The target is a bacterial carboxymuconolactone decarboxylase-like domain-containing protein.

Target sequence: MTAPMISAYALRSLGRALSRPWALRGKSLGPALREQLILRVSSINQCTVCSAVHGGVARFEGLTDDDIRKARNPLADEQQDESTRLLLRYAEIRTADLERDFPDVVEAFDRTFPEPVKQEVRTVVDLFTFNNRFNNTWEGLLPGASRRRASMGLTGPREAK

Starting minibinder sequence: MKSEEEYLELYLEVENILKKIYNIYKEFKLSKAGKKFYRDLFEMLYNFGKGFVLFLPKDKQKILNKILEEIKKNFEELVKEKEV

A model of the two together, with the target as the first chain:
């Protein structure tokens, strides 16, 4: 099984992110939550490059190895507050192009978070949807990709309902 | 195997992104690193576009290559303007 690669959805995601370039440098999320978001998206898309880089950045921002593991694996999500869990769940849905299949999650996300936060979440998710798929395209040329993904605890998407 | 319609869709997404990069480069005050980032991204996506066009019929290749060359020319002129 191969990780998701460059596609029309990945290119549309990049285009959406570039429609809000100010949000790419936004500060509504805070650095720890932003890294958790990136780690979750990268785990769903099985991107070892992005996961390795942002594991390092997350440690710099003060996340423990346990925090990183929980960010990467939604089934081990022991986050303290509901809003963080909802935010990360929404990121899973959007990066996997499943918003139409989980309208209750989208509605809860839209109702729960202020507009600057929502714009920043969507923009980061969209940028990393592209980045993950771009890097997966290059990694697909190398042997051992499945072993590397497993060793990092990358999960791939939850099965769609 | 991707169809002609899928390659056209991929090309159109690239075209749209190239135009967005142009607008960002024109309208935003970019650092030296930011300028390099967008120039490199433009070059990569331009090459994706050229590659996707190769899978289209020759009449579409002629039209779309002209569009890509005009987009590239306009961006190169903008880059020169922002250097001085």
């Amino acid at each position: 099984m191969t990780a998701p690669m460059i596609s029309a959805y990945a290119l549309r995601s990049l285009g959406r992110a570039l429609s809000r370039p100010w949000a790419l440098r936004g500060k509504s999320l805070g650095p720890a939550l932003r890294e958790q978001l990136i780690l979750r998206v990268s785990s769903i898309n099985q991107c070892t490059v992005c996961s390795a880089v942002h594991g390092g950045v997350a440690r710099f921002e003060g996340l423990t190895d346990d925090d990183i593991r929980k960010a990467r694996n939604p089934l081990a999500d022991e986050q303290q507050d509901e809003s963080t869990r909802l935010l990360l769940r929404y990121a899973e849905i959007r990066t996997a192009d499943l918003e139409r299949d989980f309208p209750d999650v989208v509605e809860a996300f839209d109702r729960t978070f202020p507009e600057p936060v929502k714009q920043e979440v969507r923009t980061v998710v969209d940028l990393f949807t592209f980045n993950n798929r771009f890097n997966n395209t290059w990694e697909g040329l190398l042997p051992g990709a499945s072993r590397r993904r497993a060793s990092m605890g990358l999960t791939g998407p939850r099965e769609a309902k | 195997m991707k169809s002609e319609e899928e390659y056209l869709e991929l090309y159109l997404e690239v075209e749209n992104i190239l135009k967005k990069i142009y607008n960002i480069y024109k309208e935003f005050k970019l650092s030296k690193a930011g300028k390099k980032f967008y120039r490199d991204l433009f070059e990569m996506l331009y090459n994706f576009g050229k590659g996707f066009v190769l899978f289209l019929p020759k009449d579409k290749q002629k039209i779309l290559n002209k569009i890509l060359e005009e987009i590239k020319k306009n961006f190169e002129e903008l880059v020169k303007e922002k250097e001085v």

Every structure and outcome here comes from computational prediction of the binding interface, and none is measured.

Q: In the binder's first helix, Glu13 lies against target Leu11 and forms a salt bridge with target Arg12. In its second, Phe52 grazes target Leu11. What would you expect glutamate 13 to aspartate, with phenylalanine 52 to isoleucine, to do to binding?

A: Probably weaken it. The prediction finds no reliable bound arrangement. Aspartate keeps the charge but may lack the reach, and isoleucine offers less surface than phenylalanine. The starting sequence remains the working design.

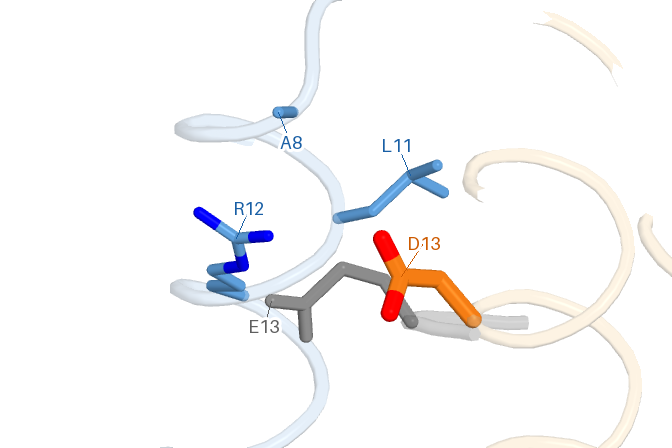
Glutamate 13 to aspartate near target Ala8, Leu11 and Arg12, with the old side chain gray, the new one orange and target residues blue. Here and below, any dashes link polar atoms that lie close in one sampled model; a bond that most other predictions lack is treated as absent in the text.

Q: The binder's first helix also meets target Leu11 through Val14, and target Leu18 and Pro21 through Ile24. Should I prioritize valine 14 to lysine with isoleucine 24 to leucine?

A: No, predicted binding falls sharply, and the pair is dropped. The binder's placement becomes uncertain. A charge pressed against a greasy leucine is the likelier cause, though the two edits are not separated.

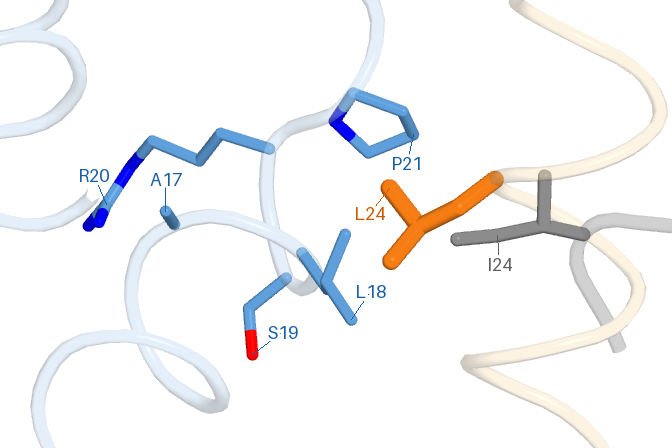
Isoleucine 24 to leucine, overlaid on the earlier design's pose, beside target Ala17 through Pro21.

Q: In the binder's second helix, Tyr38 brushes target Leu18, and Leu41 brushes target Leu14 and Leu18. Is the binder worse than the working design after tyrosine 38 to tryptophan and leucine 41 to proline?

A: Yes, it is predicted to bind worse, with no dependable pose. Proline cannot donate a backbone hydrogen bond and may bend the helix, while tryptophan may crowd its neighbors. Neither edit is kept.

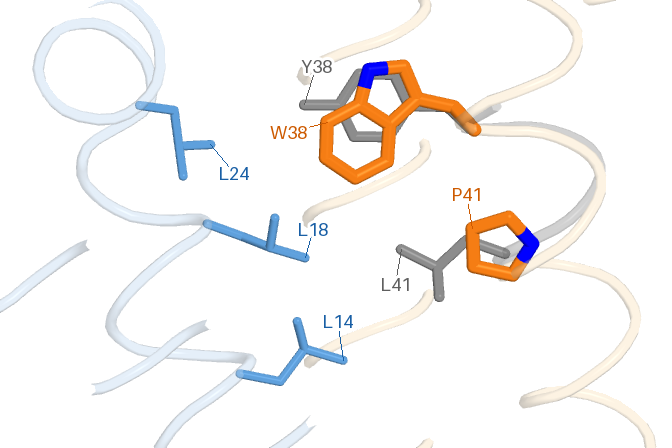
Tyrosine 38 to tryptophan and leucine 41 to proline, near target Leu14, Leu18 and Leu24.

Q: Lys20, in the binder's first helix, rests on target Gly15 and hydrogen bonds to its backbone and to target Ser19. Does lysine 20 to histidine, with isoleucine 24 to leucine beside target Leu18 and Pro21, weaken binding?

A: Yes, the prediction says it does, so the working design stands. The complex is too uncertain to read contacts from, but a rigid ring may fit poorly where flexible lysine lies along the target helix.

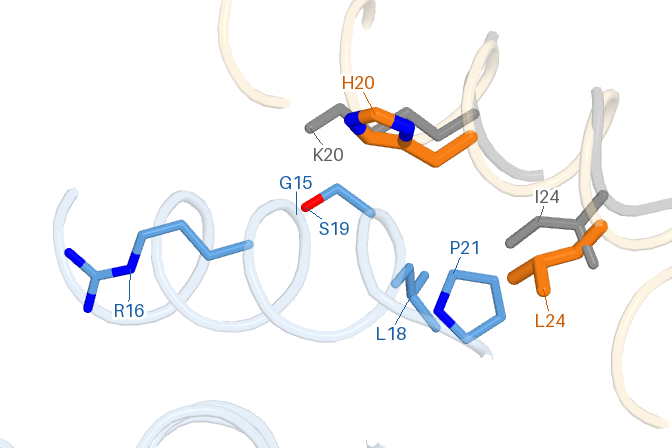
Lysine 20 to histidine and isoleucine 24 to leucine, near target Gly15, Arg16, Leu18, Ser19 and Pro21.

Q: Glu9, in the binder's first helix, touches target Ala8 and pairs with target Arg12. Phe28, in the following loop, sits on target Pro21. What should glutamate 9 to aspartate and phenylalanine 28 to isoleucine do to binding, if anything?

A: Probably nothing, and they are not carried forward. Binder Asp9 loses the salt bridge and only skims both partners. Binder Ile28 still covers target Pro21, though binder Ile24 slips off it. This suggests that neither that salt bridge nor the aromatic ring is essential.

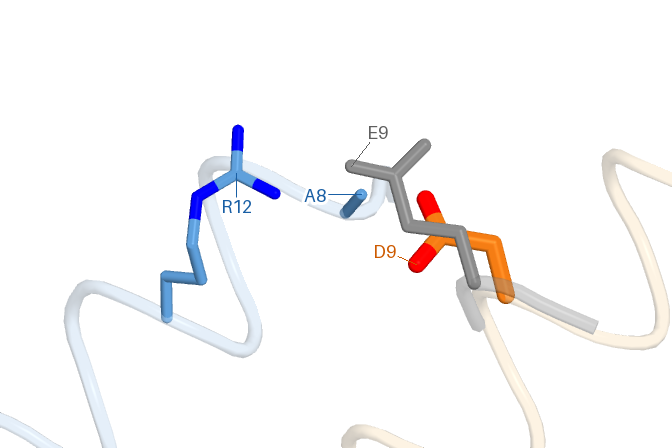
Glutamate 9 to aspartate, near target Ala8 and Arg12.

Q: Ile17, in the binder's first helix, nestles against target Leu11 and Leu14, while Lys50 in its second makes no lasting target contact. Is isoleucine 17 to phenylalanine with lysine 50 to glutamate worth prioritizing?

A: No, computed binding drops steeply, and both are set aside. No convincing complex emerges. The ring may be too bulky for the space between binder and target, though the charge reversal could also matter.

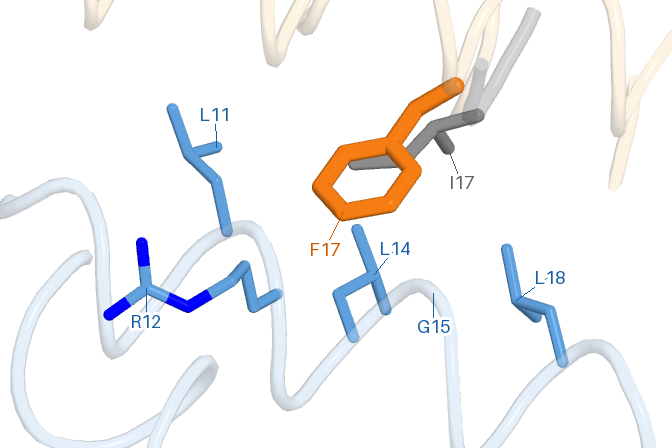
Isoleucine 17 to phenylalanine, among target Leu11, Arg12, Leu14, Gly15 and Leu18.

Q: Binder Glu13 contacts target Leu11 and Arg12, and Leu45, in the binder's second helix, presses on target Leu14. Do glutamate 13 to serine and leucine 45 to histidine make a worse binder?

A: Yes, a much worse one by prediction, with no settled position on the target. Serine cannot form the salt bridge, and histidine puts a polar ring in a hydrophobic contact. Either could be responsible, and neither is kept.

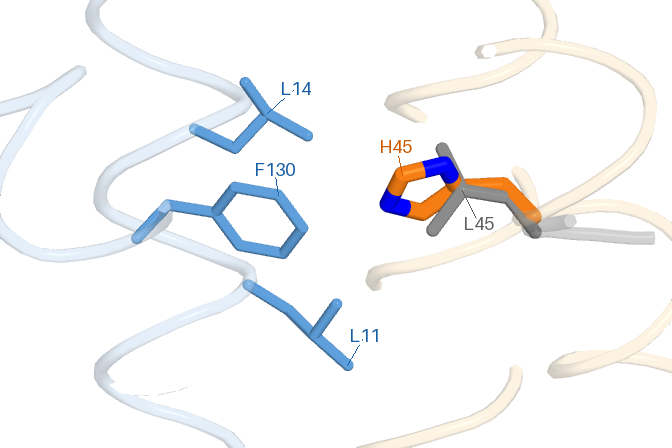
Leucine 45 to histidine, near target Leu11, Leu14 and Phe130.

Q: Binder Glu9 meets target Ala8 and Arg12, and binder Ile17 meets target Leu11 and Leu14. Does glutamate 9 to tyrosine with isoleucine 17 to phenylalanine weaken binding?

A: Yes, greatly in the prediction, and the pair is discarded. The pose is again unresolved. Two different pairings with binder Phe17 have now fared badly, which points toward crowding there without isolating it.

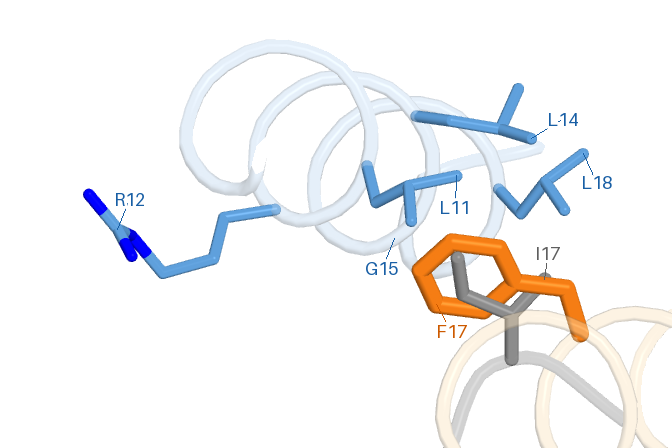
Isoleucine 17 to phenylalanine, with target Leu11, Arg12, Leu14, Gly15 and Leu18 around it.

Q: Binder Lys20 hydrogen bonds to target Gly15 and Ser19, and its helix neighbor Ile21 lightly touches target Leu18. What would you expect from lysine 20 to tyrosine with isoleucine 21 to tryptophan?

A: Probably much weaker binding, so the working design is unchanged. The binder cannot be placed with confidence. Two large adjacent rings may hold its helix away from the target's.

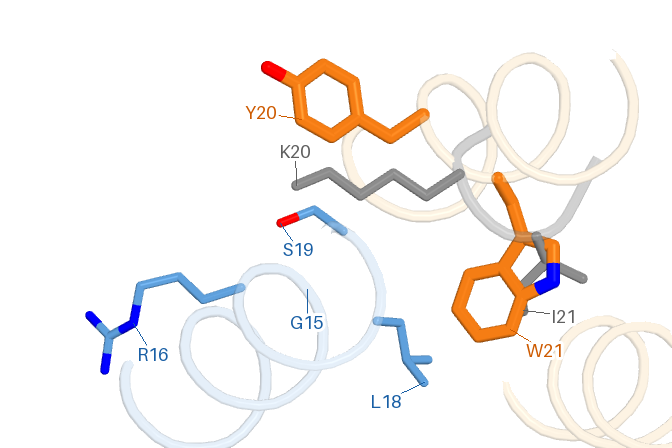
Lysine 20 to tyrosine and isoleucine 21 to tryptophan, near target Gly15, Arg16, Leu18 and Ser19.

Q: Binder Leu45 contacts target Leu14, while Glu77, in the binder's third helix, has no consistent target partner. Should I prioritize leucine 45 to isoleucine with glutamate 77 to lysine?

A: Yes, predicted binding rises sharply, and this becomes the working design. Binder Ile45 keeps target Leu14 and adds target Phe130. Binder Lys20 and Leu41 settle onto target Leu18, and binder Phe52 onto target Leu11, which binder Val14 releases. Isoleucine's branching may seat the helices better. Binder Lys77 still has no steady partner, but an indirect contribution cannot be excluded.

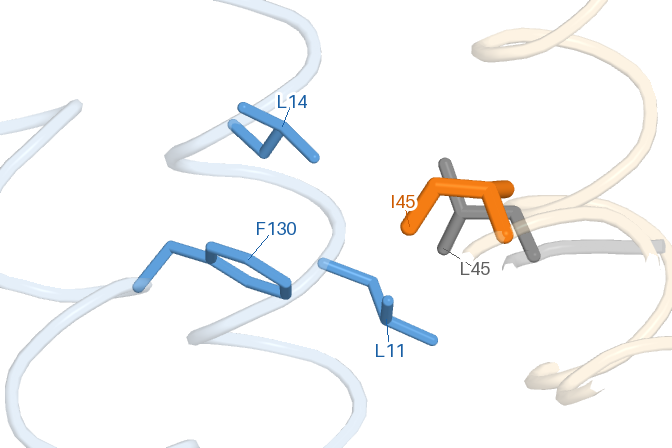
Leucine 45 to isoleucine, near target Leu11, Leu14 and Phe130.

Q: Binder Ile45 now spans target Leu14 and Phe130, and binder Glu9 still contacts target Ala8 and Arg12. Is the binder worse after glutamate 9 to lysine and isoleucine 45 to phenylalanine?

A: Yes, it is predicted to bind far worse, and neither edit stays. Binder Phe45 keeps both partners, but Lys9 loses the salt bridge and only grazes target Ala8. Binder Lys20 leaves target Gly15, and binder Leu41 leaves target Leu18. The ring may wedge the surfaces apart, and target Arg12 may repel the new lysine.

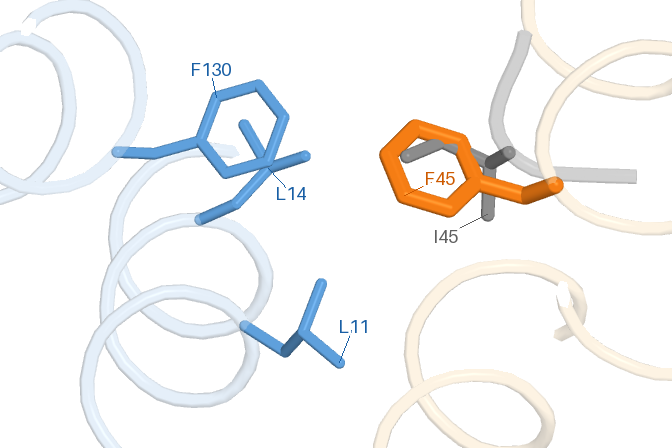
Isoleucine 45 to phenylalanine, near target Leu11, Leu14 and Phe130.

Q: Leu10, in the binder's first helix, covers target Ser7 and Ala8. Phe48, in its second, meets target Ile6, Phe130 and Phe134. Does leucine 10 to methionine with phenylalanine 48 to methionine weaken binding?

A: No, it strengthens predicted binding, and both edits join the working design. Binder Met10 additionally reaches target Leu11, while Met48 keeps target Ile6 and Phe134 but loses Phe130. Flexible, unbranched methionines may mold better to this hydrophobic surface, though the credit cannot be divided.

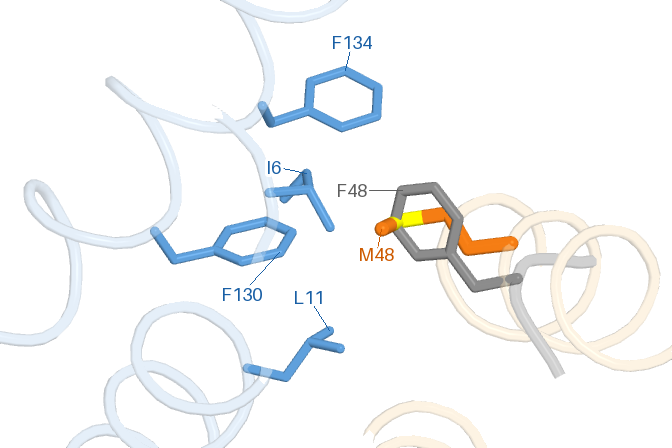
Phenylalanine 48 to methionine, near target Ile6, Leu11, Phe130 and Phe134.

Q: Binder Met10 touches target Ser7, Ala8 and Leu11, and binder Lys20 engages target Gly15, Leu18 and Ser19. What would methionine 10 to phenylalanine and lysine 20 to valine do to binding?

A: Probably weaken it greatly, and they are not adopted. Binder Phe10 keeps the same partners, while Val20 touches target Leu18 and Ser19 without the hydrogen bonds. Binder Ile24, Ile45 and Met48 lose target Leu18, Phe130 and Ile6 respectively. Such scattered losses suggest that the whole binder shifts.

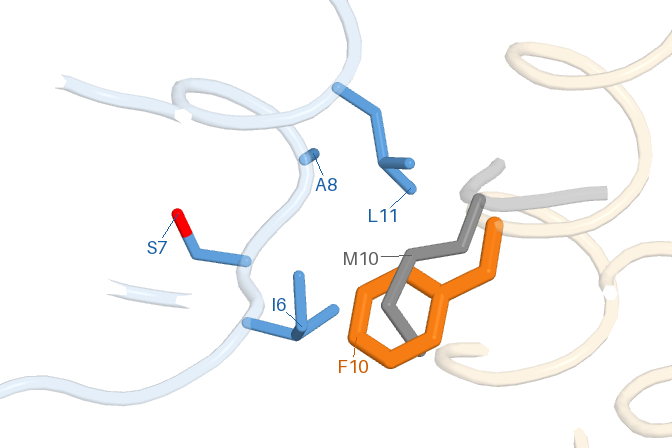
Methionine 10 to phenylalanine, near target Ile6, Ser7, Ala8 and Leu11.

Q: Binder Lys20 hydrogen bonds to target Gly15 and Ser19, while binder Tyr38 skims target Leu18, Pro21 and Leu24. Should lysine 20 to aspartate with tyrosine 38 to phenylalanine be a priority?

A: No, modelled binding falls a long way, and the working design stays. No trustworthy pose appears. Aspartate is short and cannot donate a hydrogen bond to a backbone carbonyl, which may explain it, although the lost tyrosine hydroxyl could also count.

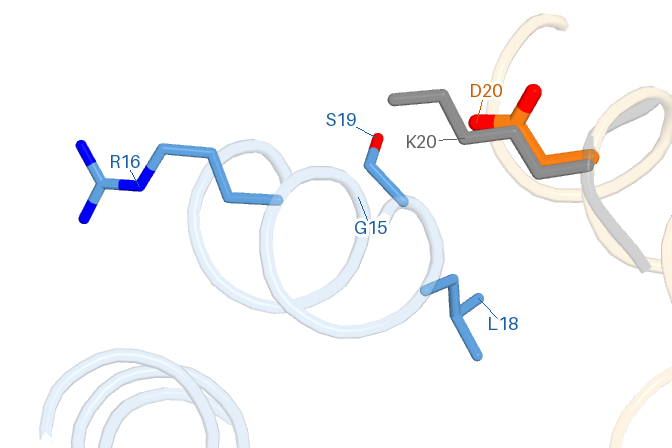
Lysine 20 to aspartate, overlaid on the earlier design's pose, near target Gly15, Arg16, Leu18 and Ser19.

Q: Binder Ile24 rests on target Leu18 and Pro21, and binder Phe28 on that same proline. Is the binder worse after isoleucine 24 to leucine and phenylalanine 28 to methionine?

A: No, it is predicted to bind about the same, and the edits are left out. Both replacements keep their partners, though binder Lys20 loses target Leu18. This patch seems to accept various hydrophobic shapes, so the earlier losses involving binder Leu24 more likely come from the accompanying edits.

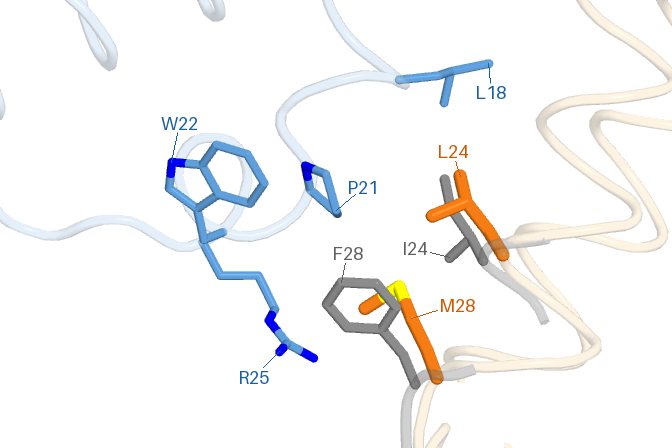
Isoleucine 24 to leucine and phenylalanine 28 to methionine, near target Leu18, Pro21, Trp22 and Arg25.

Q: Binder Ile17 lies against target Leu11 and Leu14, and binder Leu41 against target Leu18. Does isoleucine 17 to alanine with leucine 41 to alanine weaken binding?

A: No, predicted binding strengthens, giving a new working design. Binder Ala17 only brushes target Gly15, and Ala41 target Leu18. However, binder Met10 gains target Ile6, Glu13 gains target Ala8, and Val14 regains target Leu11. Binder Glu9 loses target Ala8 and its salt bridge, and binder Lys20 its hydrogen bond to the target backbone. Small, helix-favoring alanines may let the target settle closer, though neither is tested alone.

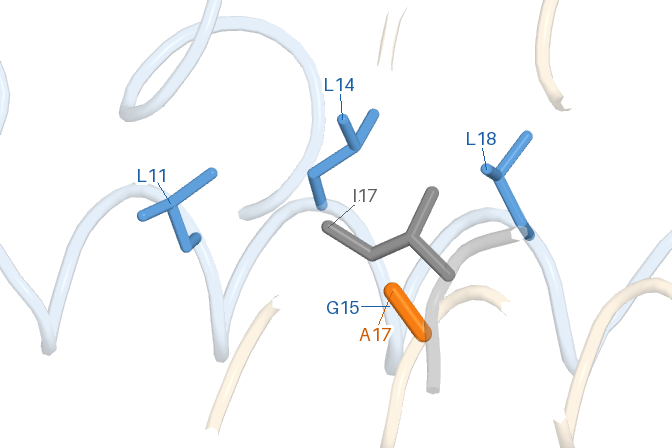
Isoleucine 17 to alanine, near target Leu11, Leu14, Gly15 and Leu18.

Q: Binder Lys20 now leans on target Gly15 and Ser19, and Phe37, in the binder's second helix, on target Leu18. What would you expect lysine 20 to threonine and phenylalanine 37 to isoleucine to do?

A: Probably nothing to binding, and they are not kept. Binder Thr20 retains only target Ser19, and Ile37 has no lasting contact, while binder Tyr38 gains target Leu24, perhaps compensating. Lysine may matter less here because its hydrogen bond to the target backbone is already gone.

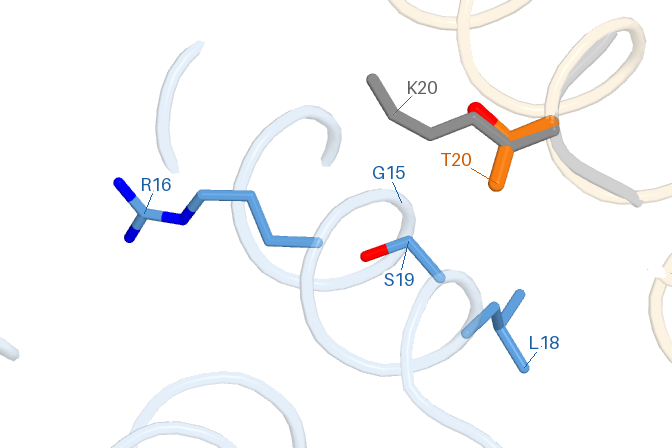
Lysine 20 to threonine, near target Gly15, Arg16, Leu18 and Ser19.

Q: Which design is best overall?

A: The one carrying Met10, Ala17, Ala41, Ile45, Met48 and Lys77. It has a confidently modelled interface and is predicted to bind far better than the start.

Final sequence: MKSEEEYLEMYLEVENALKKIYNIYKEFKLSKAGKKFYRDAFEMIYNMGKGFVLFLPKDKQKILNKILEEIKKNFEKLVKEKEV

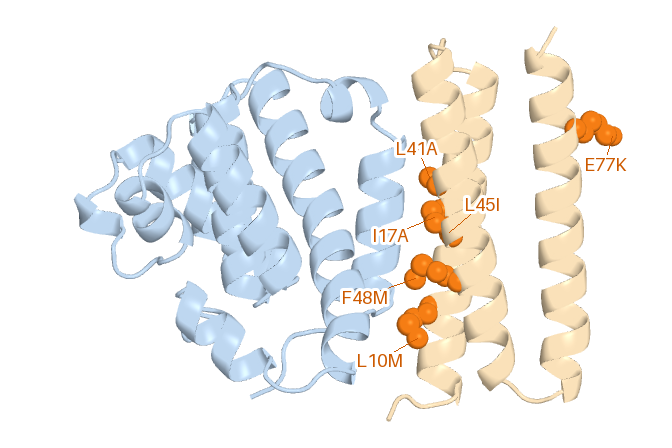
The whole final complex, with the target pale blue, the binder pale orange and side chains that differ from the start as orange spheres.

Q: What does this target want from a binder?

A: The predictions favor a close hydrophobic fit along two binder helices, though every lesson rests on paired edits. Binder Met10, Val14, Met48 and Phe52 surround target Leu11, with all but the valine also reaching target Ile6. Binder Glu13 lies along target Ala8, Leu11 and Arg12. Binder Ile45 covers target Leu14, Met44 and Met48 meet target Phe130, and Ile21, Phe37 and Tyr38 gather around target Leu18. Binder Lys2 and Tyr38 hydrogen bond to the target backbone at Ile6 and Leu18 respectively.

On the binder, the favored choices are flexible methionines at 10 and 48, branched isoleucine at 45, small alanines at 17 and 41, and glutamate retained at 13. Positions 24 and 28, over target Pro21, accept several hydrophobic side chains. Lysine suits position 20, with threonine tolerated in the alanine-containing design, and the salt bridge from position 9 appears dispensable. The predictions discourage rings at binder positions 10, 17, 20, 21 and 45, a positive charge at 14, a negative one at 20, and proline within the second helix.